User: The target is the riboflavin biosynthesis protein RibD: MQSNILDDKFFMKKALLLAKKANWRTSPNPMVGAVIVKNGKIISEGYHKKAGLPHAEAEAIRNANESLKGATLYVTLEPCCHKDKKTPPCTDAIINSGINRVVIGMRDPNPKVSGKGVEILNNHGIKVIEGVLEEEVKKLNEFYIKYITTSRPFVILKIAMTLDGKIATPLGESKWITSEKSRKFVHLIRSRVDALLSAYGTVLKDNPMFTSRIKGGKNPLRVIIDPELKIPLNYHVYNPPPNTIAVVHEKKLNDKNIKHLIHRGIEIVSFSSEKVDLQWLMEELGKRQITSLMIEGGSSLNSYALWSGIVDKLMIFIAPKIIGGAQSYPSIGGNIYKNLDEAFEIKDLKIRMFGGDIFIEGYLKGLKKF

The starting design is a 75-residue minibinder: MLEWVELSRSQQRRAARIGRRLERRGDRASLTYRTDEYIAYRFRLYDRRDGRYYLVFATRDFRTGNVSFRARYSR

Predicted starting complex, target first:
Amino acid sequence: MQSNILDDKFFMKKALLLAKKANWRTSPNPMVGAVIVKNGKIISEGYHKKAGLPHAEAEAIRNANESLKGATLYVTLEPCCHKDKKTPPCTDAIINSGINRVVIGMRDPNPKVSGKGVEILNNHGIKVIEGVLEEEVKKLNEFYIKYITTSRPFVILKIAMTLDGKIATPLGESKWITSEKSRKFVHLIRSRVDALLSAYGTVLKDNPMFTSRIKGGKNPLRVIIDPELKIPLNYHVYNPPPNTIAVVHEKKLNDKNIKHLIHRGIEIVSFSSEKVDLQWLMEELGKRQITSLMIEGGSSLNSYALWSGIVDKLMIFIAPKIIGGAQSYPSIGGNIYKNLDEAFEIKDLKIRMFGGDIFIEGYLKGLKKF
Amino acid sequence: MLEWVELSRSQQRRAARIGRRLERRGDRASLTYRTDEYIAYRFRLYDRRDGRYYLVFATRDFRTGNVSFRARYSR
Repeated sequence: MQSNILDDKFFMKKALLLAKKANWRTSPNPMVGAVIVKNGKIISEGYHKKAGLPHAEAEAIRNANESLKGATLYVTLEPCCHKDKKTPPCTDAIINSGINRVVIGMRDPNPKVSGKGVEILNNHGIKVIEGVLEEEVKKLNEFYIKYITTSRPFVILKIAMTLDGKIATPLGESKWITSEKSRKFVHLIRSRVDALLSAYGTVLKDNPMFTSRIKGGKNPLRVIIDPELKIPLNYHVYNPPPNTIAVVHEKKLNDKNIKHLIHRGIEIVSFSSEKVDLQWLMEELGKRQITSLMIEGGSSLNSYALWSGIVDKLMIFIAPKIIGGAQSYPSIGGNIYKNLDEAFEIKDLKIRMFGGDIFIEGYLKGLKKF
Repeated sequence: MLEWVELSRSQQRRAARIGRRLERRGDRASLTYRTDEYIAYRFRLYDRRDGRYYLVFATRDFRTGNVSFRARYSR
């Protein structure tokens, strides 16, 4: 027989693939998968499909058609120990099932419960192995990890630019800088995040729908900064579906258009400061259980988001085009800059090709920190 | 999920009571906005009959006294 570690990685990979079947529809819950193995064969499996439905390990136990005595459970996330009025904790289900070995991808980063599931299982004589494919599990659940540890969404800044760093010509021409393949990938990301942030300047220019256009995929909640209510009521963002939050200055709360937005089911969020505080806005989104946010803004919003310190991950698409021009819109504009020794450094940088475009992704705070 | 769910009539009555209490207290943490015509709150509601948490958005129209609700499932 080969090493138990090689077998454990194989079965954890199966659990991870099951977790991915939820297709980011479990928010605010993580994506979790489980397999139960006996005599070297998977005898049952489960994954968490949606918030409010059974946990992965409970589904795997329920689906079993044979005795689980002496079996190994592989689960991507530490089993819950929290009691629900209608269901027992997953630790109780595991203990009562006859499973005697549990392999875990990662501990639950929730500080209220981290390690408690492992402790309970160990105290009942169940062998627990941790950390199998941990980095892959962390990447799959980076939205949950950020949200549960900070009460704020994981924030992606998306930039589509020319090779010379421009997002539009001086006259505002911007369609289409990047390839169709790159744009389709952006729509895929829209289908995975809970919300999308943009501002009135981009909306006035492009009148975007901000939909995912993925069959069977969700549309993100549209969070639109429109402090002075300049966006006309006939624009797409003010005509649900999909749902919209309008972020407005409090001085505009008695504008006649507010009642129209309210009647359309658009949520109003107001602020009193001269400029909206983006850290405050992330707190407000967290209170609404928004775990992830993609910023699809213009030059000014991109700059303000970076300077505000809210961005976790960059996604940059670079087309093999040069448009030049001092007055062309840079990808990151505004009046604030960093000296070279203070520059933002991007961690865990990865580069790949999307057809003719260069795709770069990386982290401002590092993937392994949580 | 960010999909809206319908509250039952009993859930709506309880949500309305919570909203009036928050308004009387001047609760700023749950207040989302106030205009000359509307006041709106966001809060969690637990219903032990179905074992679910709801994130509730309640808006009271001062002119009619009516309260409207939108809700999502919550953690």

Where does it sit?

Model: The binder's strands lie against target Ile262, Glu267, Ile268, Lys287 and Arg288. Its N-terminus reaches target Asp194 and Leu221, and its C-terminus meets target Pro28 and Gln289. However plausible, these structures and all the binding effects are computed, not measured.

User: What happens on mutating binder arginine 42 to glycine and arginine 75 to threonine?

Model: Predicted binding is reduced. In the parent sequence, the best so far, strand residue Arg42 rests against target Lys287 and Arg288 despite their shared charge. Terminal Arg75 touches target Pro28 and hydrogen-bonds to Asn29. The new design cannot be placed reliably, and neither mutation can be singled out.

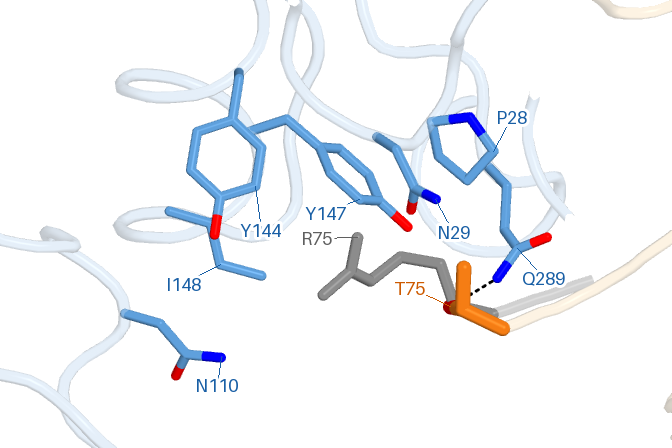
Binder arginine 75 (gray) to threonine (orange), with target residues including Pro28, Asn29 and Tyr147 in blue. Dashes in these pictures mark polar contacts in a single prediction; some don't hold up in repeat predictions, and the text doesn't count them.

User: And arginine 75 to leucine alone?

Model: Computed binding goes up, making this the parent sequence. Leu75 gives up the hydrogen bond to target Asn29, keeps the Pro28 contact and backbone bond to Gln289, and adds packing against target Tyr147. Those proline and tyrosine rings probably suit a nonpolar neighbor. Elsewhere, binder Arg52 and Tyr73 engage target Gly52, while binder Tyr38 loses its hydrogen bond to target His263.

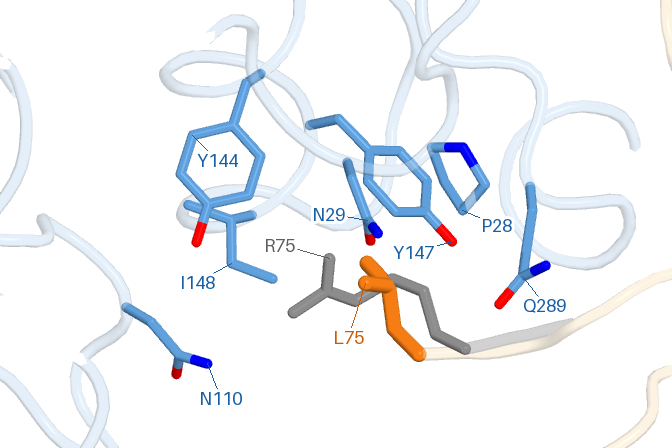
Binder arginine 75 to leucine, near target Pro28, Asn29, Tyr147 and Gln289.

User: What about threonine 32 to aspartate, in the first strand?

Model: Predicted binding is reduced. Thr32 only grazes the target. Asp32 forms a salt bridge with target Arg288 but also sits near the target's Glu267 and Glu284, whose repulsion may outweigh it.

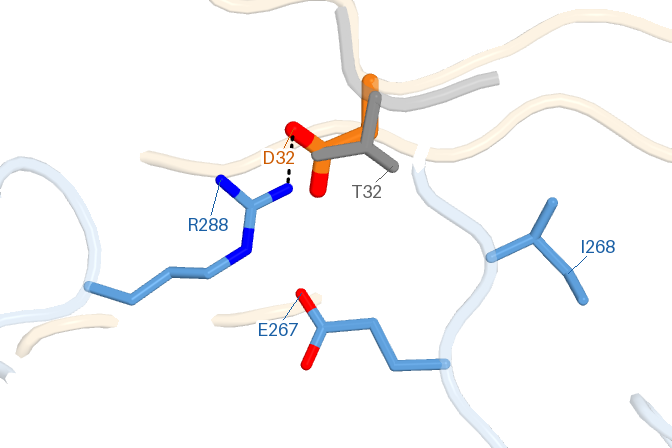
Binder threonine 32 to aspartate, beside target Glu267, Ile268 and Arg288.

User: Glutamate 3 to alanine, together with leucine 75 to tyrosine?

Model: Computed binding goes down sharply, and the binder's position becomes uncertain. Alanine cannot make the salt bridge that loop residue Glu3 forms with target Lys50, and tyrosine may be too bulky for leucine's place against target Pro28 and Tyr147. Either could be responsible.

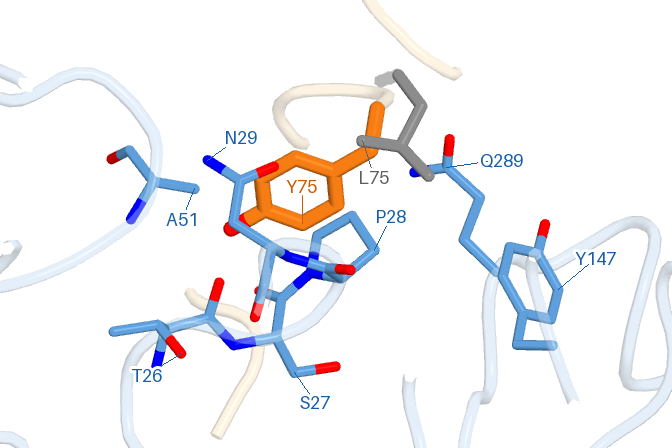
Binder leucine 75 to tyrosine, laid onto the parent's pose near target Pro28, Asn29 and Tyr147.

User: How does tyrosine 33 to histidine fare?

Model: Predicted binding is greatly reduced. From the first strand, Tyr33 lies against target Ile262 and Ile268. The smaller, more polar histidine probably suits this hydrophobic patch poorly, though there is no dependable structure to show it.

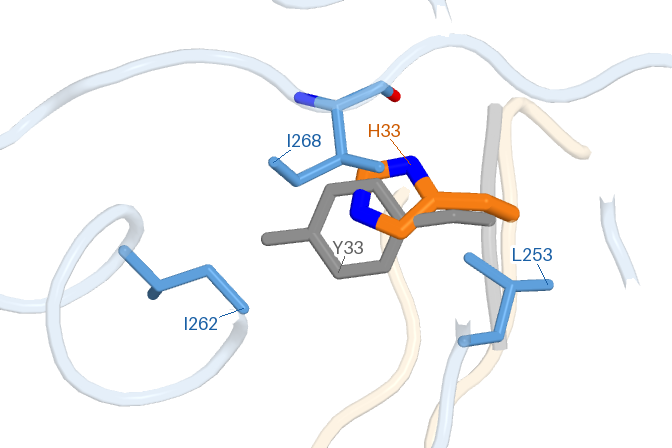
Binder tyrosine 33 to histidine, facing target Leu253, Ile262 and Ile268.

User: And arginine 42 to proline?

Model: Computed binding goes down steeply. Arg42 leans on target Lys287 and Arg288, whereas the proline design has no trustworthy placement. Proline lacks arginine's reach and a backbone NH, so it may both remove that packing and disrupt the second strand.

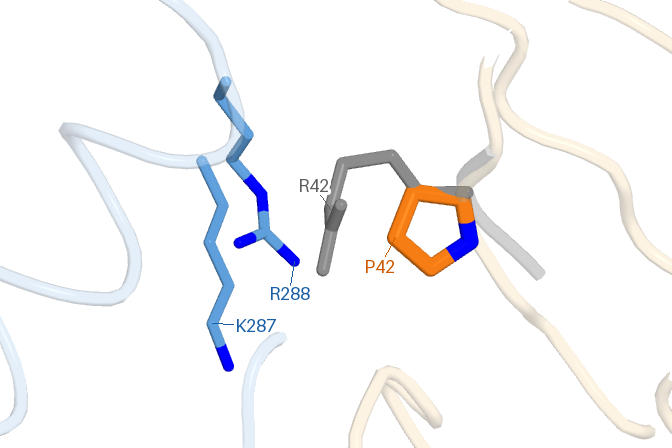
Binder arginine 42 to proline, next to target Lys287 and Arg288.

User: What does leucine 75 to valine do?

Model: It reduces predicted binding. Val75 retains the contact with target Pro28 and the backbone bond to Gln289, but no longer packs against target Tyr147. Being nonpolar seems insufficient here without leucine's length.

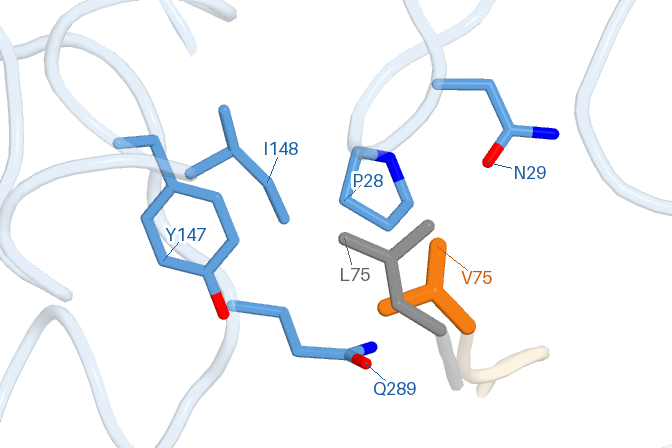
Binder leucine 75 to valine, near target Pro28, Tyr147 and Gln289.

User: Aspartate 50 to glutamate, with leucine 55 to isoleucine?

Model: Computed binding goes down. Loop residue Asp50 rests on target Lys86, which Glu50 hardly reaches. In the third strand, Leu55 contacts target Arg288 and Gln289, but Ile55 keeps only Gln289. Binder Tyr38 regains its hydrogen bond to target His263, apparently too little to offset the packing lost through these conservative mutations.

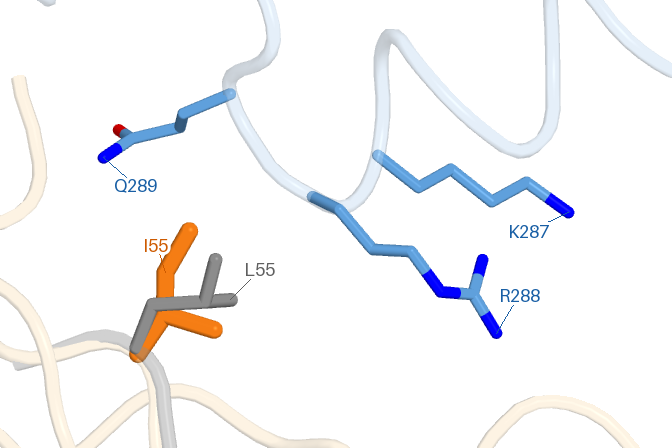
Binder leucine 55 to isoleucine, alongside target Lys287, Arg288 and Gln289.

User: What about methionine 1 to glycine?

Model: Predicted binding is improved, and Gly1 joins the parent sequence. Met1 lies against target Lys218, while Gly1 instead makes backbone-to-backbone hydrogen bonds with target Trp24 and Arg192. Flexible and without a side chain, glycine probably lets the terminus approach the target's main chain.

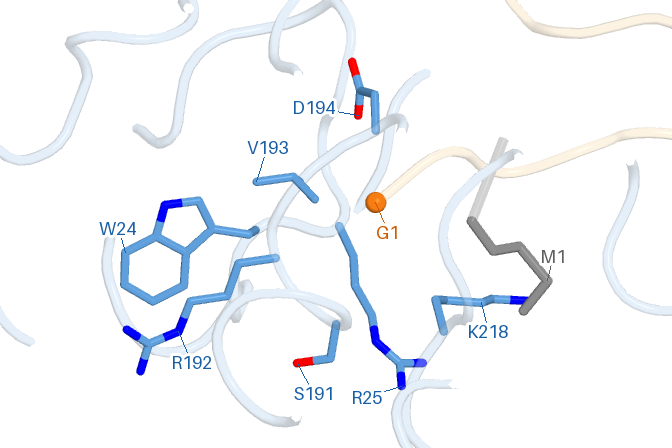
Binder methionine 1 to glycine, among target Trp24, Arg192 and Lys218.

User: Leucine 2 to glutamate, plus arginine 34 to isoleucine?

Model: There is a large reduction in predicted binding, with no clear bound arrangement. Leu2, in the N-terminal loop, packs against target Asp194 and Leu221, while strand residue Arg34 merely brushes target Leu253. A negative charge beside Asp194 is a plausible cause, but the paired mutations leave that open.

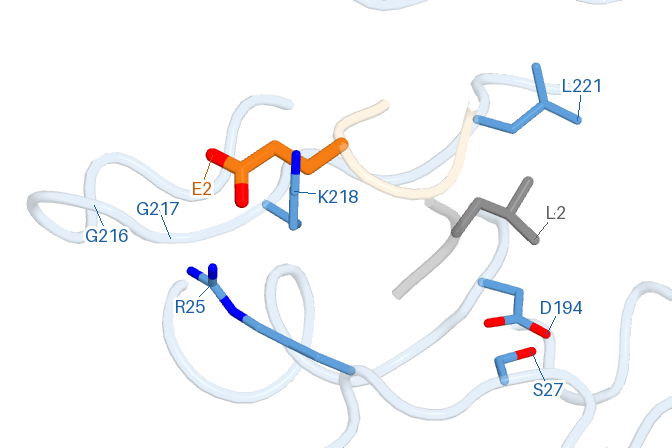
Binder leucine 2 to glutamate, laid onto the parent's pose near target Asp194, Lys218 and Leu221.

User: And phenylalanine 57 to glutamate, in the third strand?

Model: Computed binding goes far down. Phe57 lies across target Glu267 and Arg288. Glutamate might pair with that arginine, but it sacrifices the ring's broad surface and could repel Glu267. This is inference, since the new design's pose is unreliable.

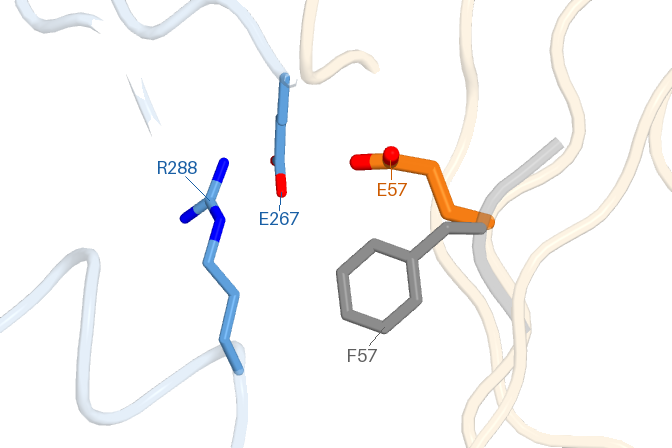
Binder phenylalanine 57 to glutamate, overlaid on the parent's pose beside target Glu267 and Arg288.

User: Tyrosine 33 to glutamate, with arginine 42 to lysine?

Model: Predicted binding is strongly reduced, and no convincing complex emerges. Glutamate would put a charge where Tyr33 covers target Ile262 and Ile268. Lysine keeps Arg42's charge but may pack differently against target Lys287 and Arg288. The histidine result casts suspicion on position 33 without clearing position 42.

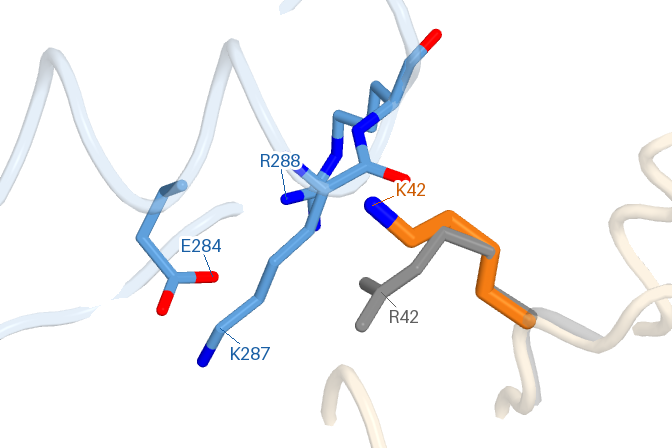
Binder arginine 42 to lysine, overlaid on the parent's pose near target Glu284, Lys287 and Arg288.

User: How about leucine 2 to isoleucine?

Model: Computed binding goes up, so Ile2 is carried forward. Like leucine, it contacts target Asp194 and Leu221, so the local contacts do not explain the gain. Farther away, binder Arg72 now hydrogen-bonds to target Ser27 and the Gln289 backbone and packs against Gln289, perhaps reflecting a small shift of the binder.

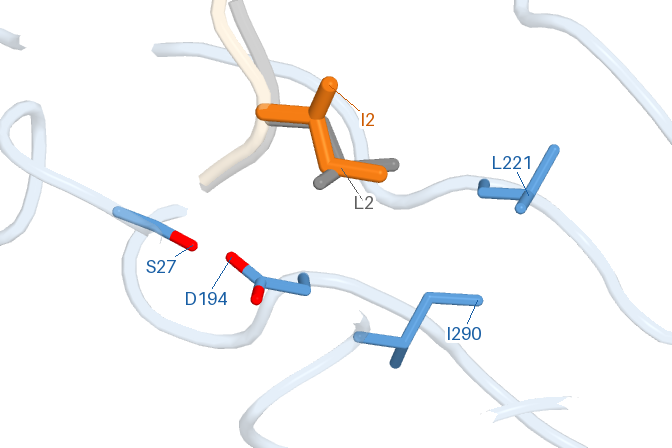
Binder leucine 2 to isoleucine, with target Ser27, Asp194, Leu221 and Ile290.

User: Tryptophan 4 to glutamine and serine 74 to threonine, both in loops?

Model: Predicted binding is greatly reduced. Their own contacts offer no reason: position 4 still skims target Asn243, and position 74 still hydrogen-bonds to target Gln289. However, binder Gly1 trades its bonds to target Trp24 and Arg192 for bonding to Asn219, and binder Glu3 leaves target Lys50. That rearrangement may cost more than binder Ile2 gains by touching target Ile290 and binder Arg42 by pairing with target Glu267.

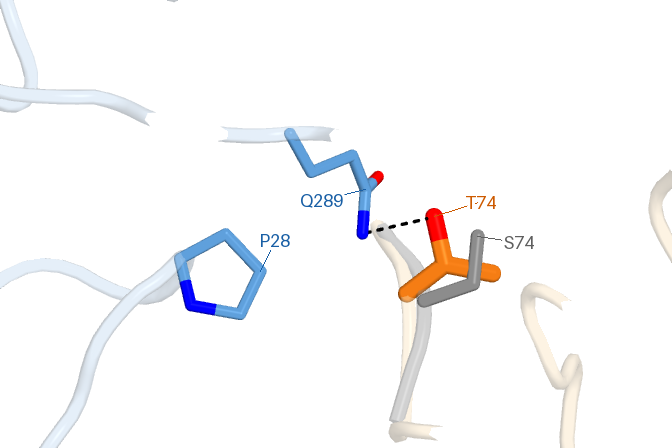
Binder serine 74 to threonine, beside target Pro28 and Gln289.

User: Tyrosine 33 to leucine, with arginine 52 to asparagine?

Model: Predicted binding is improved, and both mutations are kept. Leu33 retains tyrosine's contact with target Ile268 and exchanges Ile262 for Leu253. In the third strand, Asn52 scarcely meets target Gly52, losing Arg52's packing and hydrogen bond there. Leucine plausibly suits the hydrophobic patch where histidine and glutamate do not, but neither mutation can take sole credit.

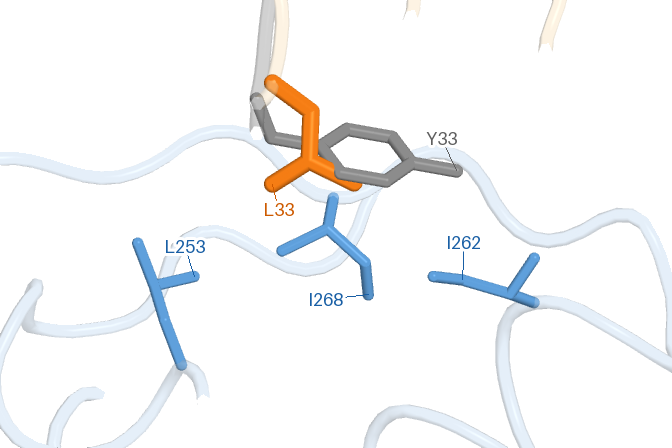
Binder tyrosine 33 to leucine, facing target Leu253, Ile262 and Ile268.

User: Which design is best overall?

Model: The one with Gly1, Ile2, Leu33, Asn52 and Leu75, whose predicted binding is greatly improved over the start, with a confidently modelled interface: GIEWVELSRSQQRRAARIGRRLERRGDRASLTLRTDEYIAYRFRLYDRRDGNYYLVFATRDFRTGNVSFRARYSL

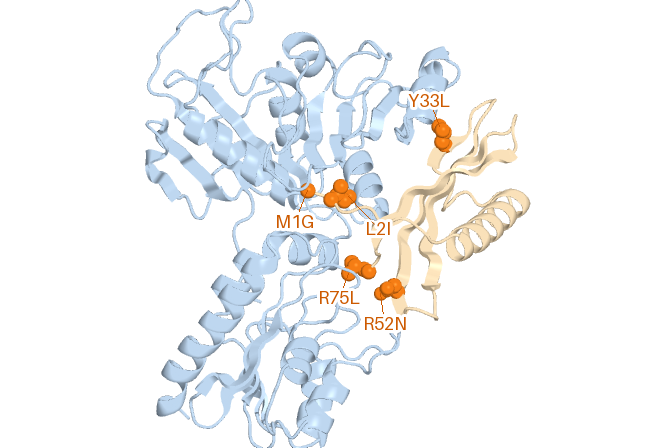
The final complex, with the target pale blue, the binder pale orange and side chains that differ from the start as orange spheres.

User: What does this target want from a binder?

Model: The predictions favor well-fitted nonpolar side chains: isoleucine at binder position 2 against target Leu221, leucine at 33 against target Leu253 and Ile268, and leucine at 75, long enough to span target Pro28 and Tyr147. At position 1 they favor glycine, which in the final model bonds to the backbone of target Arg190, Ser191 and Val193. They also favor keeping binder Arg42, Leu55 and Phe57 packed around target Arg288.

They argue against acidic residues near target Glu267, polar replacements at binder position 33, proline at 42 and a shorter side chain at 75. Glutamate at 2, tyrosine at 75 and changes to binder Glu3, Trp4, Leu55 or Ser74 also look risky, though that evidence comes only from paired mutations.